# A minibinder against a plant PH domain-containing protein, variant by variant

The starting design was a 91-residue minibinder modelled against a PH domain-containing protein from green plants (Viridiplantae).

Starting design: MRIMSRVLNLPSPDIRDPREVEEHKELVARLLRRDLSRDVLRVVLRNVRLLLERFRDVARPGDRVVYFIYVEYGRDGRPSFIRVEAVPPKA

Target: MASFWRAVMGSSTEPDALADGVEFWSNPERGGWLTKQGEYIKTWRRRWFVLKQGKLFWFKDHVVNRSSVPRGVIPVATCLTVKGAEDVINRQFAFELSTHRETMYFIADSEKEKEEWINSIGRSIVQHSRSITEREVVDYDSARVAEASRDQ

Predicted complex (target, then binder):
């Protein structure tokens, strides 16, 4: 009985173990609604997403506090590709996030929200990649783009 | 102001082999062609090549390279800012 009780109480769900003490309820890097395709049943469900400390969390409800239990969690460092998916799933404002195990599909409420989510996730991937030893940044503006095009 | 960002995690070519570098650039182009105009893509691909050159001594063929492509568009719909970042796979 004690062993069973401790296993039930001390058993961490996959989301709890992956949360790793991240305080997802405070000062998120980005929070908002997205429509996500379900893992087992391929239905579309509206979920509240939180990006913080290199992890993307999602919940059934937008009221998130320290006692909330994430519906799911993914470390952004495991992501391979984050890009538009409108032509893949034939849905406006769609984007995908792929890992070695699966590709997840999301639908944002607008083009602006889609691109801002991809941007936020992409920045988090770069910041939390174990392999960051050097990166080259090239800033550019429209005048330089025009000049570069003429330099063929 | 509008933004567009894309993340691509791709195997590195043999950077010393010009044919493999061109094939790698063609792959990047294929993955981005629906999102970027020809002129923006040309700038992105030039920067991919330049970034790969900086990795010649650290990236081996098949190692993963992460590209973060970021574009801002002005109110006239023309690109006003382009940033290409690459993270080598080296541990």
């Amino acid at each position: 009985m004690a062993s069973f009780w401790r296993a039930v109480m001390g058993s961490s769900t996959e989301p709890d173990a992956l949360a790793d003490g991240v305080e997802f309820w405070s000062n998120p890097e980005r929070g908002g609604w997205l429509t996500k395709q379900g893992e087992y049943i391929k239905t579309w469900r509206r979920r509240w997403f939180v990006l913080k400390q290199g992890k993307l969390f999602w919940f059934k409800d937008h009221v998130v506090n320290r006692s909330s239990v994430p519906r799911g969690v993914i470390p952004v460092a495991t992501c391979l590709t984050v890009k538009g998916a409108e032509d893949v799933i034939n849905r406006q404002f769609a984007f995908e996030l792929s890992t070695h195990r699966e590709t997840m599909y999301f639908i944002a409420d607008s083009e602006k929200e889609k691109e801002e989510w991809i941007n936020s996730i992409g920045r988090s991937i770069v910041q939390h990649s174990r392999s960051i030893t050097e990166r080259e940044v090239v800033d550019y503006d429209s005048a330089r783009v025009a000049e570069a095009s003429r330099d063929q | 102001m509008r933004i567009m960002s894309r993340v691509l995690n791709l195997p590195s070519p043999d950077i010393r082999d010009p044919r493999e570098v061109e094939e790698h650039k063609e792959l990047v182009a294929r993955l981005l062609r629906r999102d970027l105009s020809r002129d923006v893509l040309r700038v992105v691909l030039r920067n991919v090549r330049l970034l790969l050159e900086r990795f010649r001594d650290v990236a081996r063929p098949g190692d993963r390279v992460v590209y973060f492509i970021y574009v801002e568009y002005g109110r006239d719909g023309r690109p006003s800012f382009i940033r290409v970042e690459a993270v080598p796979p080296k541990a």

All structures and binding outcomes described here were computed predictions, and none was measured.

The binder met the target with its three strands and two helices. In its first strand, Val7 and Asn9 formed backbone hydrogen bonds with target Val82 and Leu80, while Ser5 bonded to target Glu115 and Asn119. From its second strand, Phe68 rested on a target helix at Gly122, Arg123 and Val126. Its third strand and second helix lay along the target stretch from Arg135 to Tyr140, and Arg34 in its first helix paired with target Asp87. This design began as the current lead, the standard against which a variant was judged.

## p.Ile3Leu and p.Val7Lys

The model output for p.Ile3Leu with p.Val7Lys was impaired binding, and neither was kept. Binder Ile3 had touched target Asn119, and binder Val7 had nestled against target Val82 and Gly122. The variant could not be placed reliably. Leucine closely resembles isoleucine, so the likelier culprit was the long, charged lysine at a nonpolar site, although the replacements were not tested separately.

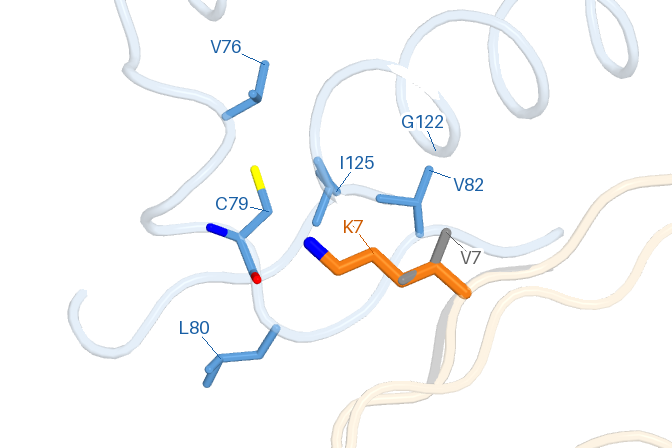
Binder replacement p.Val7Lys, with the old side chain in gray, the new one in orange, and target residues including Leu80, Val82 and Gly122 in blue. These views use one predicted model apiece and draw its polar contacts as dashes; some don't hold up in repeat predictions, and the text doesn't count them.

## p.Leu51Phe and p.Arg83Gln

The model estimated that p.Leu51Phe with p.Arg83Gln did not appreciably change binding, so the current lead stood. In the binder's second helix, position 51 exchanged its contact with target Glu136 for one with Glu134. In its third strand, Arg83 had leaned on target Val137, whereas glutamine only grazed target Arg123 and Glu136. Binder Val7 also reached target Ile125. Neither original side chain appeared essential.

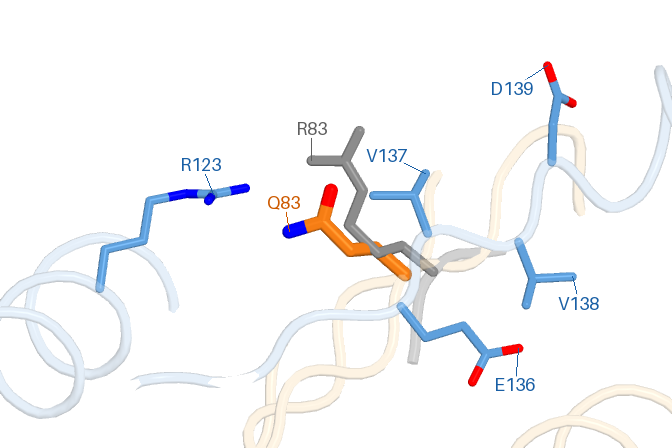
Binder replacement p.Arg83Gln near target Arg123, Glu136, Val137 and Asp139.

## p.Ile82Trp and p.Lys90His

The binder with p.Ile82Trp and p.Lys90His was expected to bind less avidly than the current lead, and was set aside. In the binder's third strand, Ile82 had lain against target Tyr140, while Lys90 in the following loop had brushed target Thr133. No trustworthy arrangement emerged for the variant. Tryptophan adds bulk and histidine gives up most of lysine's charge, but the cause remained unresolved.

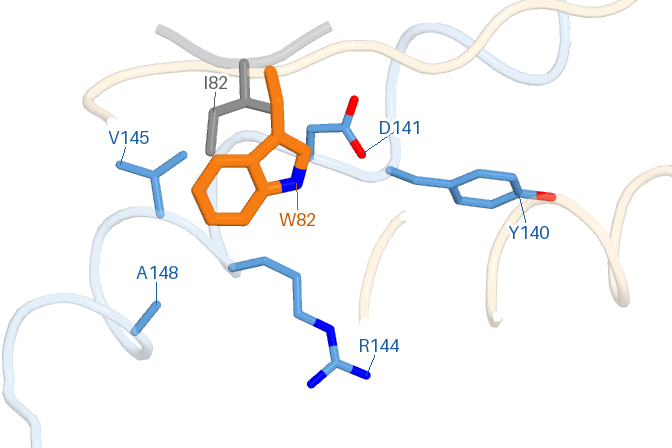
Binder replacement p.Ile82Trp beside target Tyr140, Asp141 and Val145.

## p.Ile3Val and p.Ser5Glu

The variant with p.Ile3Val and p.Ser5Glu showed a predicted loss in affinity and was dropped. Binder Ile3 and Ser5 had both contacted target Asn119, with the serine also touching target Ile118 and bonding through its backbone to target Glu115. The model found no convincing fit for the variant. A larger, negative side chain near target Glu115 may have been repelled, though shortening binder residue 3 could also have mattered.

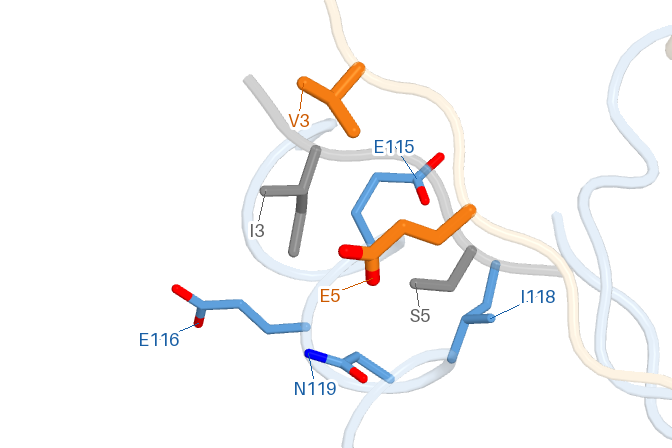
Binder replacements p.Ser5Glu and p.Ile3Val near target Glu115, Ile118 and Asn119.

## p.Asp39Glu and p.Pro89Leu

Placed in the current lead, p.Asp39Glu and p.Pro89Leu gave a large favorable shift in predicted binding, and both were carried forward. Neither original residue had held a steady contact. Now Glu39 in the binder's second helix reached target Ser149, and Leu89 at the end of its third strand settled against target Val126, Ser129 and Ser131. Leucine offers a projecting nonpolar surface suited to valine, and glutamate reaches farther than aspartate, so either could have contributed.

The binder also shifted. Its Ser5, Val7 and Leu8 gained contacts with target Glu115, Ile118 and Thr81, respectively, while its Ile3, Met4 and Ser5 drew away from target Asn119, Glu115 and Ile118.

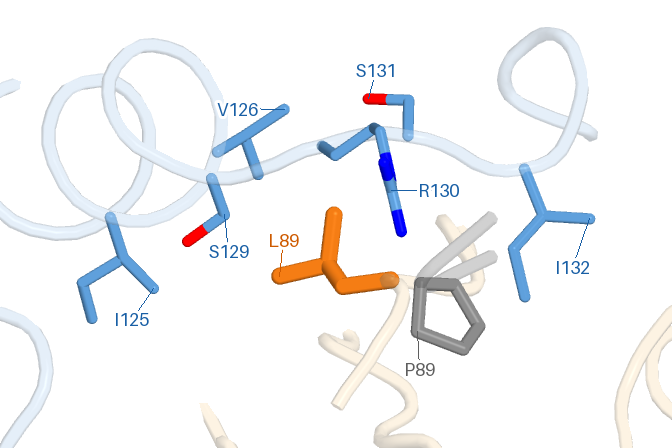
Binder replacement p.Pro89Leu among target Val126, Ser129 and Ser131.

## p.Arg83Glu and p.Lys90Glu

For p.Arg83Glu with p.Lys90Glu, the model returned greatly impaired binding, and the pair was discarded. In the current lead, binder Arg83 formed a salt bridge with target Asp139; glutamate lost it and lay against target Tyr140. Binder residue 90 kept its contacts with target Arg130 and Ile132. The binder moved, pairing its Glu85 with target Arg123 but losing second-helix contacts with target Glu136, Val138 and Tyr140. Repulsion between binder Glu83 and target Asp139 was a plausible cause, though neither charge reversal was isolated.

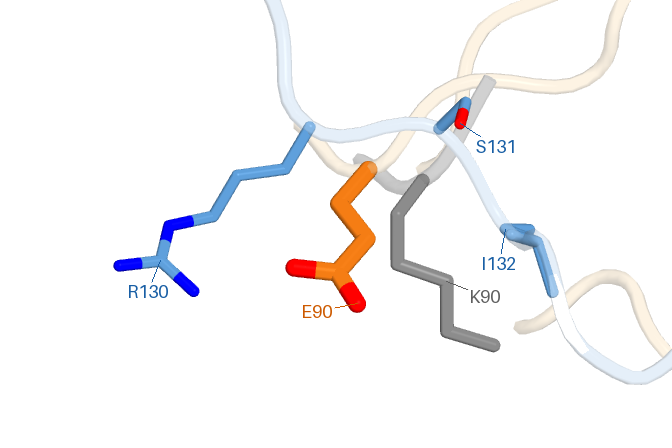
Binder replacement p.Lys90Glu beside target Arg130, Ser131 and Ile132.

## p.Val7Arg and p.Glu39Asp

By the model's estimate, p.Val7Arg with p.Glu39Asp sharply diminished binding, so neither was retained. Binder Val7 had fitted against target Ile118 and Gly122, and binder Glu39 against target Ser149. The variant had no dependable position on the target. Aspartate at binder position 39 had been compatible with the starting complex, so suspicion fell mainly on arginine, which, like lysine earlier, brought length and charge to a nonpolar site. The reversion may have added to the loss.

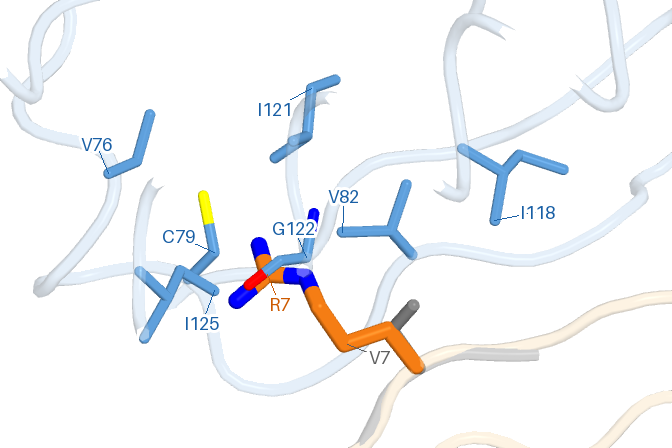
Binder replacement p.Val7Arg among target Val82, Ile118, Gly122 and Ile125.

## p.Asn47Arg and p.Glu85Lys

With p.Asn47Arg and p.Glu85Lys, the binder was predicted to bind about as avidly as the current lead, which stayed in place. Binder Asn47 had touched target Val138 and hydrogen-bonded to Tyr140, whereas arginine only skimmed target Tyr140, Ser142 and Ala143. Binder residue 85 traded a salt bridge with target Arg135 for contact with target Asp139. The binder shifted, and its Val43 and Leu51 lost contacts. Lysine beside an aspartate may have compensated, but the contacts did not fully explain the tie.

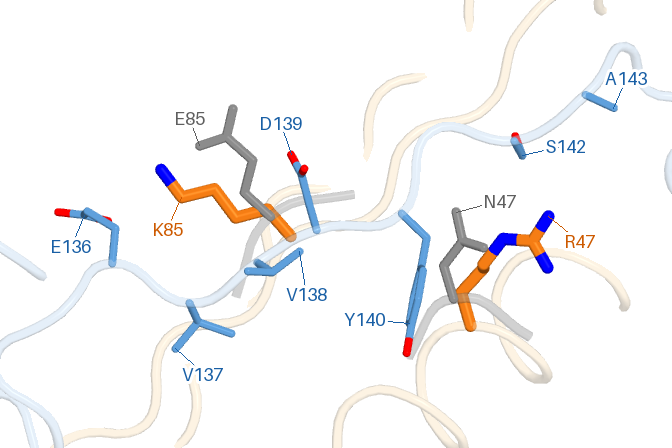
Binder replacements p.Glu85Lys and p.Asn47Arg near target Val138, Asp139 and Tyr140.

## p.Arg6Ile and p.Phe81Arg

Assessed against the target, the variant with p.Arg6Ile and p.Phe81Arg showed a computed gain in affinity and became the current lead. In the binder's third strand, Phe81 had rested on target Asp139 and Tyr140, and arginine instead formed a salt bridge with that aspartate. In its first strand, Ile6 touched target Lys83 as Arg6 had, but without bringing positive charges together. Binder Val43 lost contact with target Val145. Better charge matching at either replaced position could account for the result.

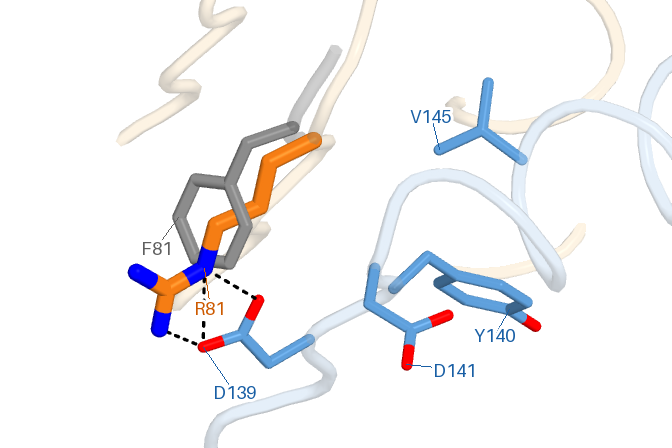
Binder replacement p.Phe81Arg beside target Asp139, Tyr140 and Asp141.

## p.Leu31Tyr and p.Asp35Tyr

Introducing p.Leu31Tyr and p.Asp35Tyr shifted modelled binding unfavorably, and neither went forward. In the binder's first helix, Leu31 had made a backbone hydrogen bond to target Lys83, and Asp35 a salt bridge with it. Both bonds disappeared, although binder Tyr31 still touched target Thr81 and binder Tyr35 met target Lys83 and Val88. Binder Arg34 also lost its hold on target Gly84 and Val88. The bulky, uncharged rings seemed a poor substitute for this polar network.

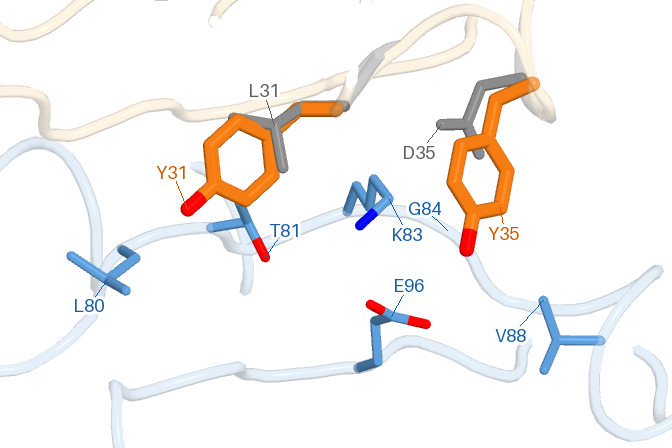
Binder replacements p.Asp35Tyr and p.Leu31Tyr near target Thr81, Lys83 and Val88.

## p.Met4Asp and p.Pro88Leu

The prediction for p.Met4Asp with p.Pro88Leu was essentially unaltered binding, and the current lead remained. Binder Met4 had scarcely reached target Glu115, and aspartate put a like charge near target Glu111 and Glu115. Binder Pro88 had shared a backbone hydrogen bond with target Ile132, whereas leucine merely brushed target Glu134. Binder Val58 and Lys90 also lost contacts with this target loop. The contacts did not explain why these changes cost so little.

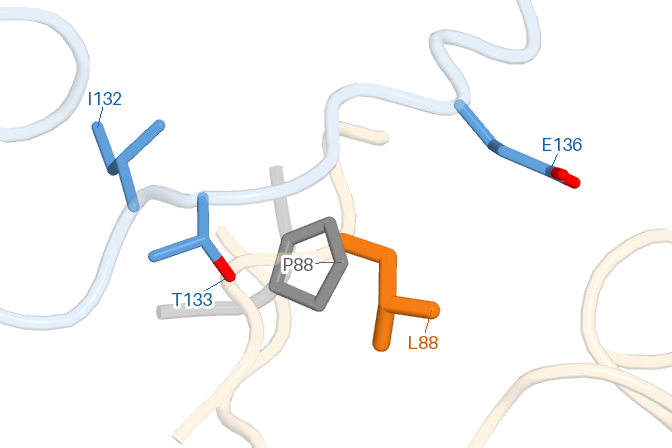
Binder replacement p.Pro88Leu beside target Ile132, Thr133 and Glu136.

## p.Arg42Ser and p.Leu51Phe

The model estimated that p.Arg42Ser with p.Leu51Phe made little difference to binding, and they were not adopted. In the binder's second helix, Arg42 had hydrogen-bonded to the backbone of target Ser149, while the shorter serine found no lasting partner. Binder Phe51 kept leucine's contacts with target Glu136 and Val138. The binder's first strand lost some bonds, perhaps offset by new contacts from its Ser5 to target Ile118 and its Ile82 to target Tyr140.

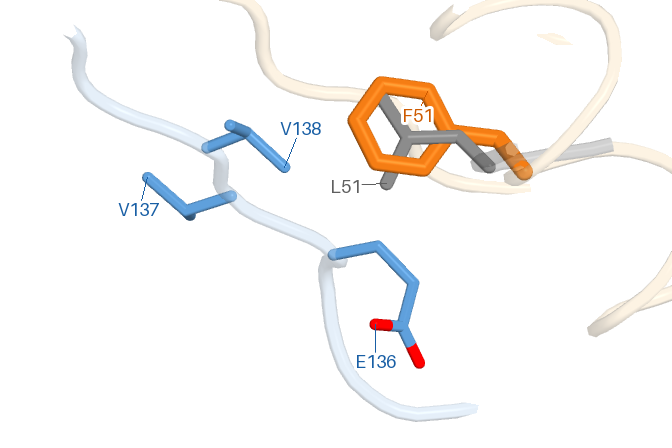
Binder replacement p.Leu51Phe near target Glu136, Val137 and Val138.

## p.Arg42Tyr and p.Leu51Trp

The binder carrying p.Arg42Tyr and p.Leu51Trp was expected to bind roughly as avidly as the current lead, and did not displace it. Neither aromatic residue engaged the target consistently, so the links from these positions to target Ser149, Glu136 and Val138 lapsed. Together with the earlier variants, this suggested that binder positions 42 and 51 contributed little.

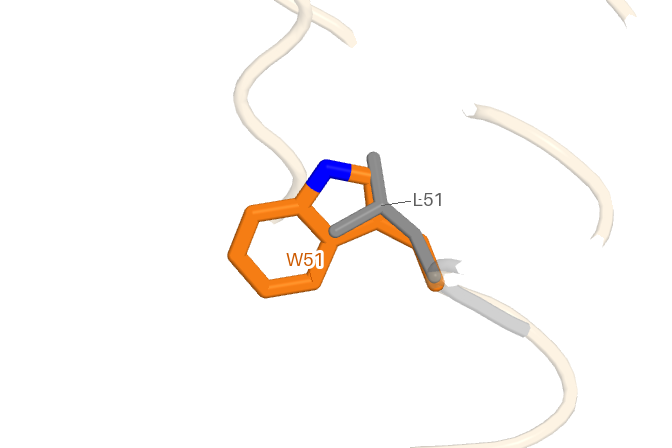
Binder replacement p.Leu51Trp, with no target residue near enough to be drawn.

## p.Ile82Trp and p.Pro88Met

The variant with p.Ile82Trp and p.Pro88Met showed no clear change in computed affinity and was not kept. Binder Trp82 preserved isoleucine's backbone pairing with target Tyr140 and contact with Val145, while spreading over target Tyr140, Asp141 and Ser142. Binder residue 88 switched its backbone partner from target Ile132 to Thr133, and binder Val7 and Lys90 lost some side-chain contact. Tryptophan could evidently be accommodated here, so its earlier result may have reflected the accompanying p.Lys90His or the different lead.

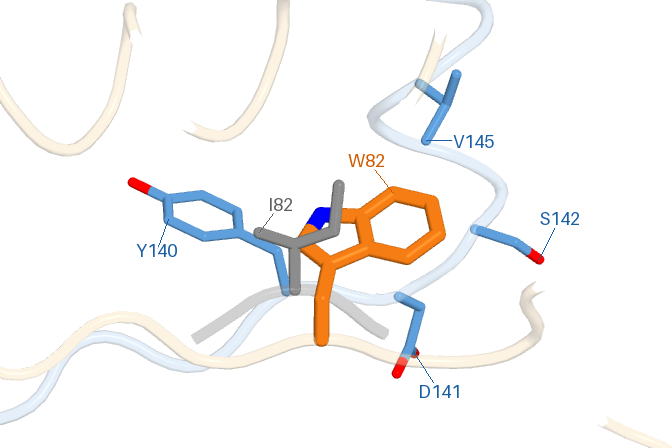
Binder replacement p.Ile82Trp among target Tyr140, Asp141, Ser142 and Val145.

## p.Ser5Pro and p.Val84Ile

Placed in the current lead, p.Ser5Pro and p.Val84Ile left predicted binding about where it was, and neither was taken up. Binder Pro5 gave up serine's hydrogen bonds to target Glu115 and Asn119 and instead sat against target Glu115 and Ile118. Binder Ile84 maintained valine's backbone pairing with target Val138. Serine's bonds therefore looked replaceable, which suggested that any harm from glutamate at that position had come from charge or size.

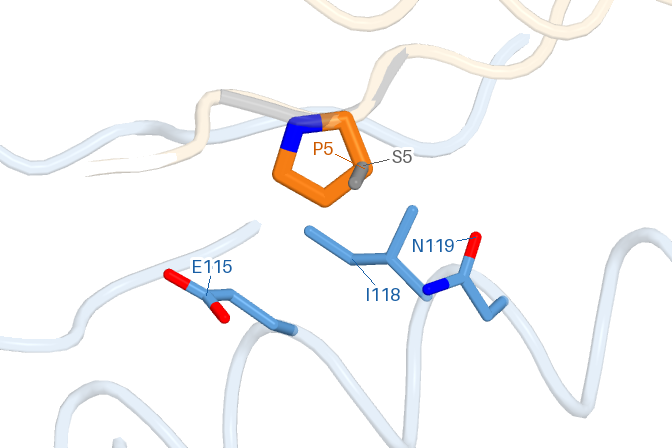
Binder replacement p.Ser5Pro beside target Glu115, Ile118 and Asn119.

## The overall best design

The best design carried p.Arg6Ile, p.Asp39Glu, p.Phe81Arg and p.Pro89Leu. Its interface was modelled with confidence, and it was predicted to bind far better than the starting design.

Its sequence: MRIMSIVLNLPSPDIRDPREVEEHKELVARLLRRDLSREVLRVVLRNVRLLLERFRDVARPGDRVVYFIYVEYGRDGRPSRIRVEAVPLKA

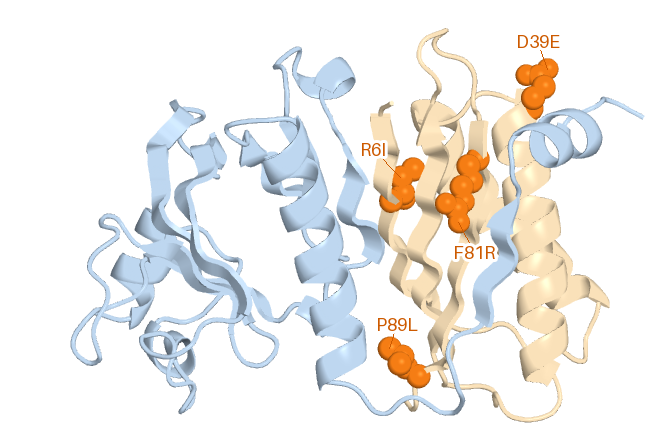
The whole final complex, with the target in pale blue, the binder in pale orange and the side chains that differ from the start as orange spheres.

## What this target wants from a binder

The predictions favored a binder that paired its backbone with two target segments: binder positions 7 and 9 with target Val82 and Leu80, and binder positions 82, 84 and 86 with target Tyr140, Val138 and Glu136. Nonpolar side chains covered the target helix from Ile118 to Val126, with a compact valine at binder position 7, phenylalanine at 68, valine at 87 and leucine at 89. That leucine shared its credit with glutamate at binder position 39.

Around this core, the predictions favored matched charges: arginine at binder position 81 facing target Asp139, and aspartate at binder position 35 with an uncharged residue at 6 beside target Lys83. Binder positions 4, 42, 47, 51, 84, 85 and 88 tolerated the replacements tried without clear benefit.

The predictions disfavored variants with long, positive side chains at binder position 7, glutamate at 5 or 83 near acidic target residues, or tyrosines at 31 and 35. Because every replacement was tested with a partner, each preference for a single position remained an inference.